Scientist: What is the target, and where does the binder sit?

Colleague: It is Protein C-ets-1-like from Bilateria, possibly a single domain of it. A nanobody is modelled against several of its helices and neighbouring loops. All structures and binding effects here are computed, and would need confirming by experiment.

Scientist: The target sequence is MTEALKASFASWEKEQIRLNIVKDPRQWSESNVAQWLCWAIREFSLEGVTLHQFYMRGKDICSMGKESFLARAPPFMGDILWEHLEILQKGK

The starting nanobody is QVQLVESGGALVQPGGSLRLSCAASGFPYPPLLVRWYRQAPGKEREWVAGMLLFTDKISYEDSVKGRFTISRDDARNTVYLQMNSLKPEDTAVYYCNVLTRGGYWGQGTQVTVSS

Numbering runs sequentially along each chain, without an antibody scheme. Every change is to the binder, and each variant is compared with the parent sequence, the best design so far. Tell me whether p.Gly50Trp/p.Leu99His gains or loses affinity.

Colleague: It is predicted to lose a great deal. Gly50 in CDR2 grazes target Phe76, and Leu99 in CDR3 lies near target Phe44 and Met77. The variant has no reliable pose. Crowding is plausible, but neither change is isolated.

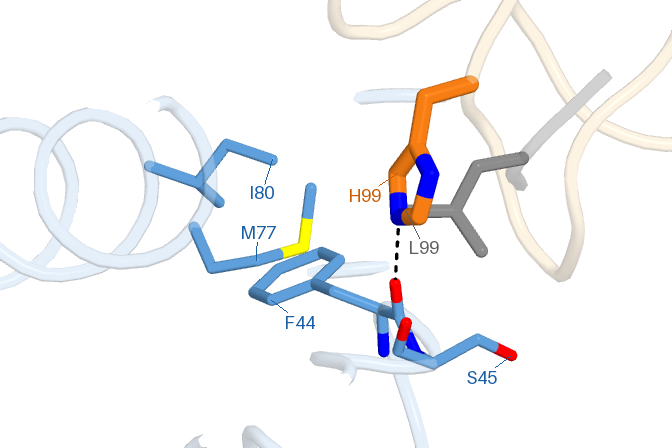
Close-up of p.Leu99His, with the old side chain gray, the new one orange and target Phe44, Ser45, Met77 and Ile80 blue. Here and below, any dashes link polar atoms that lie close in one sampled model; the description keeps to bonds found in a majority of the models.

Scientist: For binding, is p.Arg101Tyr an upgrade or a downgrade?

Colleague: A predicted downgrade. Arg101 in CDR3 forms a salt bridge with target Glu43 and rests against target Phe44. Tyrosine hydrogen-bonds to Glu43 and reaches target Ser8, which apparently cannot replace the charge pair and the Phe44 contact.

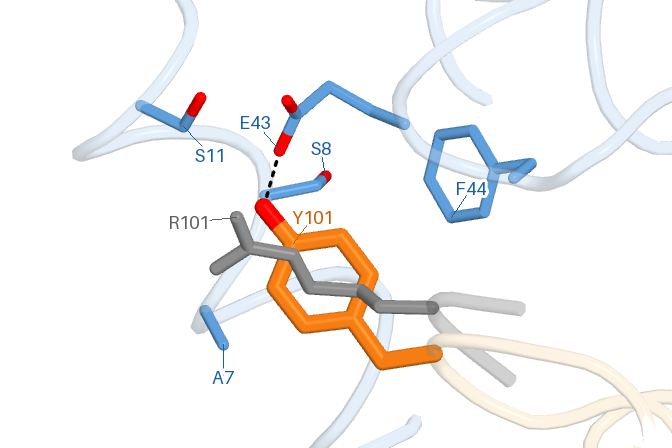
Close-up of p.Arg101Tyr with target Ser8, Glu43 and Phe44.

Scientist: What happens to binding with p.Thr100Glu/p.Gly102Lys?

Colleague: It is expected to stay put, so the parent sequence stands. Both CDR3 positions only skim the target around Glu43 and Phe44, and neither new charge forms a salt bridge.

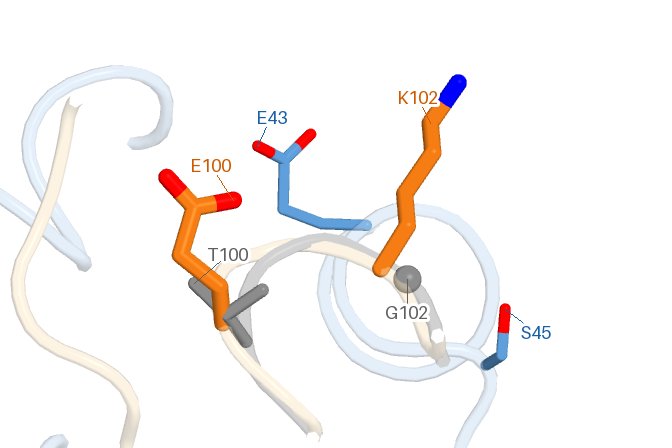
Close-up of p.Thr100Glu/p.Gly102Lys with target Glu43 and Ser45.

Scientist: Does p.Arg35His reduce affinity?

Colleague: Yes, predicted affinity drops sharply. Arg35 in CDR1 forms a salt bridge with target Glu47, and with histidine the binder cannot be placed confidently. Being shorter and mostly neutral, histidine probably cannot sustain that pairing.

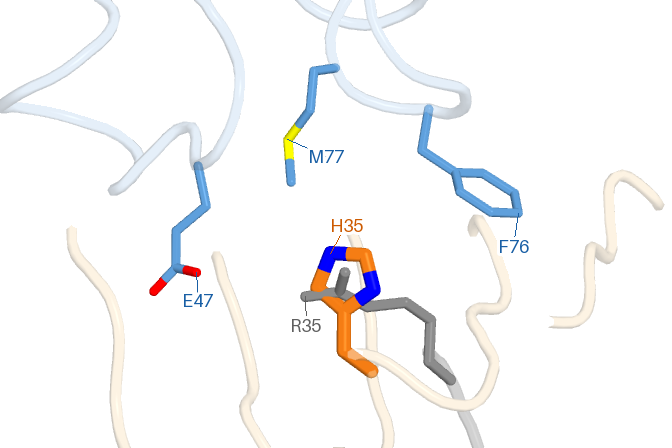
Close-up of p.Arg35His with target Glu47, Phe76 and Met77.

Scientist: How does p.Leu32His/p.Thr100Trp look for binding?

Colleague: Poor; modelled binding deteriorates. Leu32 in CDR1 meets target Ser8 and Phe44. Histidine keeps Phe44 but trades Ser8 for target Ala4 and Leu5, while binder Pro30 loses Ala4 and Trp100 finds no lasting contact. A polar ring may suit this greasy patch less well, though either change could be responsible.

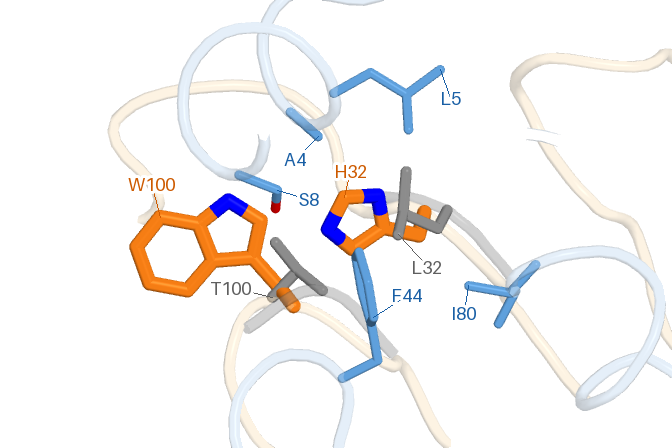
Close-up of p.Leu32His/p.Thr100Trp with target Ala4, Leu5, Ser8 and Phe44.

Scientist: What's the binding verdict on p.Arg35Asp?

Colleague: Unfavorable: far weaker predicted binding, with no dependable pose. Aspartate puts a negative charge where arginine pairs with target Glu47, probably turning attraction into repulsion.

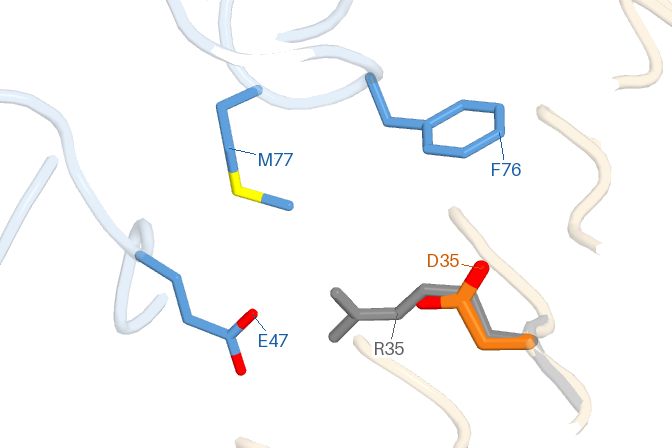
Close-up of p.Arg35Asp, laid onto the earlier design's pose, with target Glu47, Phe76 and Met77.

Scientist: Tell me whether p.Leu33Lys gains or loses affinity.

Colleague: It loses heavily in the prediction. Leu33 in CDR1 lies against target Phe76, and the lysine variant has no convincing placement. Burying a charge beside that ring is probably costly.

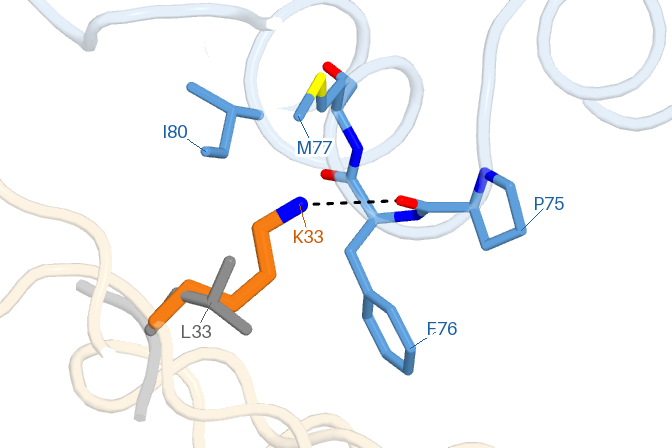
Close-up of p.Leu33Lys with target Pro75, Phe76, Met77 and Ile80.

Scientist: Is p.Arg35Gly/p.Gly50Arg an upgrade or a downgrade?

Colleague: A large computed downgrade. The bridge to target Glu47 disappears. Binder Arg50 and Lys57 now touch target Phe76, while framework Trp47 loses it. An arginine at this other position apparently cannot stand in for Arg35.

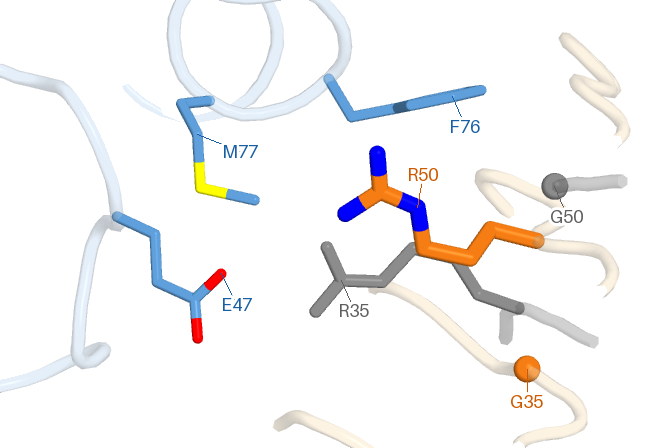
Close-up of p.Arg35Gly/p.Gly50Arg with target Glu47, Phe76 and Met77.

Scientist: What happens to binding with p.Pro30Phe?

Colleague: It is expected to go up, and this becomes the parent sequence. Pro30 in CDR1 contacts only target Ala4. Phenylalanine covers target Met1, Ala4 and Leu5 and makes a backbone hydrogen bond to target Ser8, while binder Leu32 gains target Ile80. The larger ring probably buries more nonpolar surface.

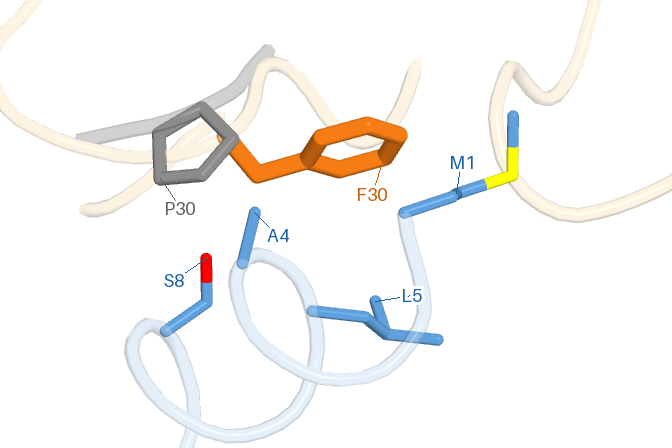
Close-up of p.Pro30Phe with target Met1, Ala4, Leu5 and Ser8.

Scientist: Does p.Arg35Tyr/p.Thr100Leu reduce affinity?

Colleague: Yes, computed affinity falls steeply, and no trustworthy pose emerges. Thr100 only brushes the target, so losing Arg35's bridge to target Glu47 is the likelier cause, consistent with the single changes there.

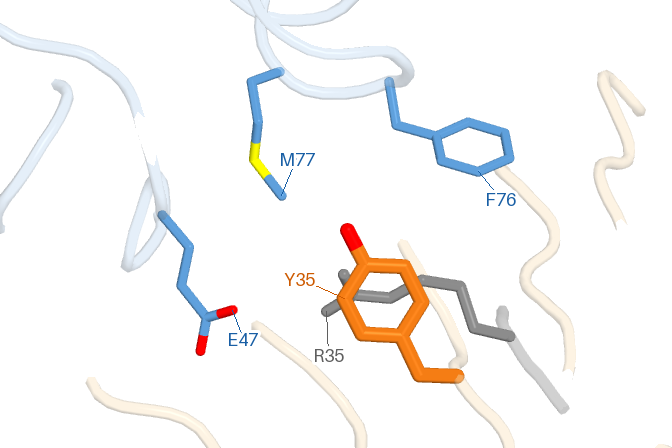
Close-up of p.Arg35Tyr with target Glu47, Phe76 and Met77.

Scientist: How does p.Phe54Tyr look?

Colleague: Poor; predicted binding weakens. Phe54 in CDR2 nestles among target Leu5, Asp79, Ile80 and Glu83. Tyrosine keeps Leu5 and Glu83 and hydrogen-bonds to the Asp79 backbone, but both it and binder Leu32 lose Ile80. Accommodating the hydroxyl seems to cost more in packing than it returns.

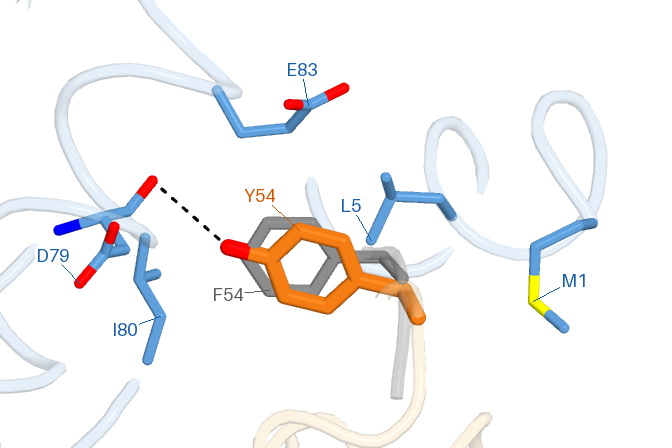
Close-up of p.Phe54Tyr with target Leu5, Asp79, Ile80 and Glu83.

Scientist: What's the verdict on p.Phe30Pro/p.Thr100Pro?

Colleague: Unfavorable: weaker modelled binding. Position 30 retreats to target Ala4 alone. Pro100 settles against target Phe44 and binder Tyr29 hydrogen-bonds to target Glu43, but Arg101 loses its bridge to that glutamate. Both losses may contribute.

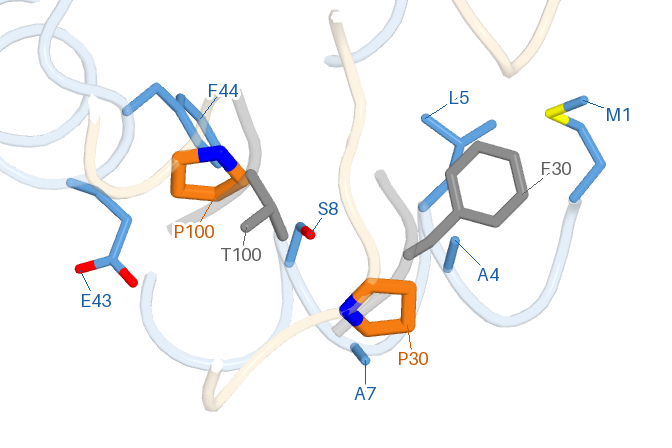
Close-up of p.Phe30Pro/p.Thr100Pro with target Met1, Ala4, Leu5, Glu43 and Phe44.

Scientist: Tell me whether p.Thr100Val/p.Gly102Thr gains or loses affinity.

Colleague: It is predicted to lose a lot. Val100 remains peripheral, but Thr102 lacks the backbone hydrogen bond that Gly102 makes with target Glu43 in this parent sequence. Binder Phe30 also loses target Ala4, Leu5 and Ser8. The earlier lysine at 102 has no such bond to break, which may explain why it is tolerated.

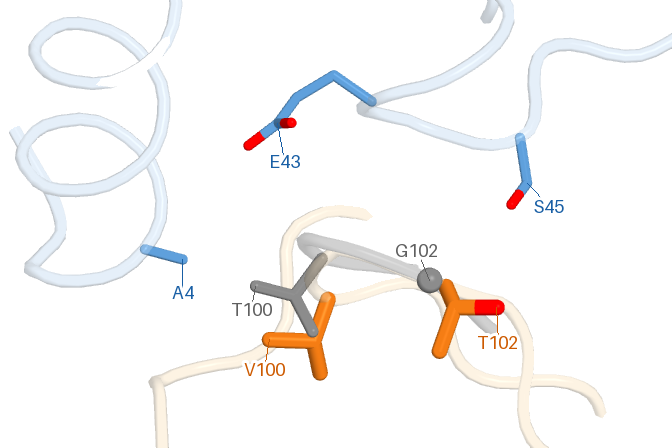
Close-up of p.Thr100Val/p.Gly102Thr with target Ala4, Glu43 and Ser45.

Scientist: Is p.Phe30Gly/p.Arg101Gln an upgrade or a downgrade?

Colleague: A large predicted downgrade. Glycine gives up the ring's packing and only grazes target Glu3 and Ala4. Glutamine hydrogen-bonds to target Glu43 but forfeits the salt bridge and target Phe44. Two anchors probably weaken at once.

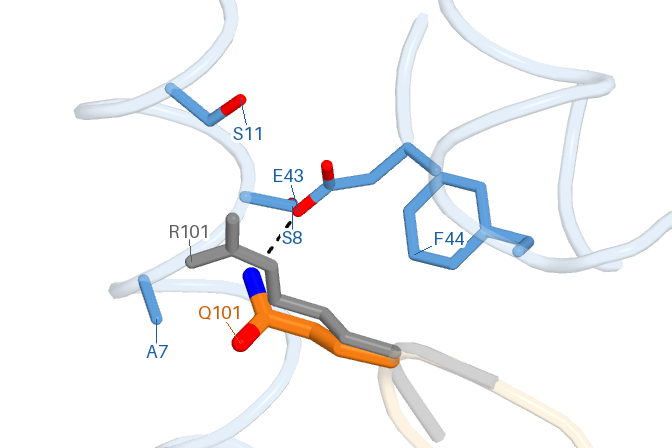
Close-up of p.Arg101Gln with target Ser8, Glu43 and Phe44.

Scientist: What happens to binding with p.Phe54Ile/p.Lys57Tyr?

Colleague: It is expected to go far down. Ile54 retains only target Glu83. Tyr57, also in CDR2, touches target Phe76 and Asp79 but lacks lysine's salt bridge to Asp79. Binder Phe30 loses most of its contacts too, so lost packing and lost charge cannot be separated.

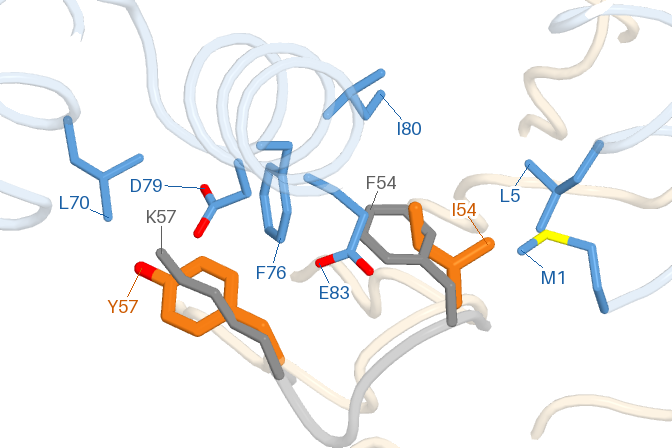
Close-up of p.Phe54Ile/p.Lys57Tyr with target Leu5, Phe76, Asp79, Ile80 and Glu83.

Scientist: Does p.Phe30Tyr/p.Leu32Ile reduce affinity?

Colleague: Yes, modelled affinity decreases. Ile32 keeps target Phe44 and Ile80 and adds Leu5, but Tyr30 holds only target Ala4. Its hydroxyl may fit the nonpolar patch poorly, although isoleucine's branching could also matter.

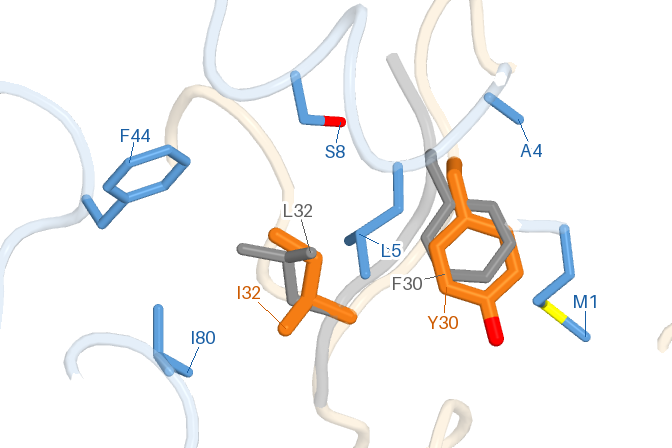
Close-up of p.Phe30Tyr/p.Leu32Ile with target Met1, Ala4, Leu5, Phe44 and Ile80.

Scientist: How does p.Ser59Met/p.Leu99Lys look?

Colleague: Promising: predicted binding improves, and both changes are kept. Met59 in CDR2 extends serine's contact with target Phe76 to Pro75. Where Leu99 makes only glancing contact, lysine forms a salt bridge with target Glu47, hydrogen-bonds to the backbone of target Phe44 and Ser45, and lies along Met77. These gains seem to outweigh the lost backbone hydrogen bonds of binder Phe30 and Gly102, but neither change can be credited alone.

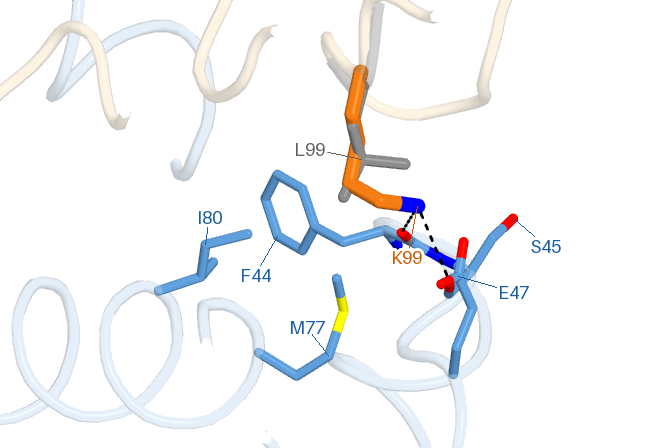
Close-up of p.Leu99Lys with target Phe44, Ser45, Glu47 and Met77.

Scientist: Which design is best overall?

Colleague: The one carrying p.Pro30Phe/p.Ser59Met/p.Leu99Lys. It is predicted to bind far better than the start, with moderate confidence in its interface.

Its sequence is QVQLVESGGALVQPGGSLRLSCAASGFPYFPLLVRWYRQAPGKEREWVAGMLLFTDKIMYEDSVKGRFTISRDDARNTVYLQMNSLKPEDTAVYYCNVKTRGGYWGQGTQVTVSS

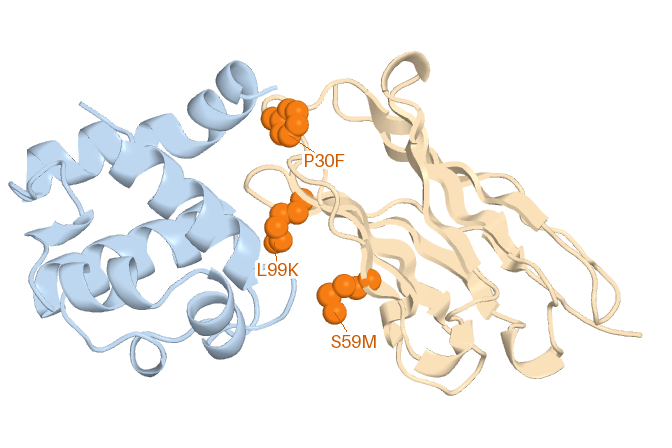
The whole final complex, with the target pale blue, the binder pale orange and side chains that differ from the start as orange spheres.

Scientist: So what does this target want from a binder?

Colleague: The predictions favor positive side chains facing its acids: binder Arg35 and Lys99 at target Glu47, Arg101 at target Glu43, and Lys57 at target Asp79. They also favor hydrophobic packing, with binder Phe30 on the target's first helix, Leu32 and Phe54 around target Ile80, and binder Leu33, Trp47, Leu52 and Met59 around target Phe76. Single changes give the clearest support for Phe30, Leu33, Arg35, Phe54 and Arg101.

They argue against replacing Arg35 or Arg101, putting lysine at 33, or swapping either interface phenylalanine for tyrosine or something smaller. Here a new hydrogen bond does not appear to repay a lost salt bridge or lost nonpolar packing.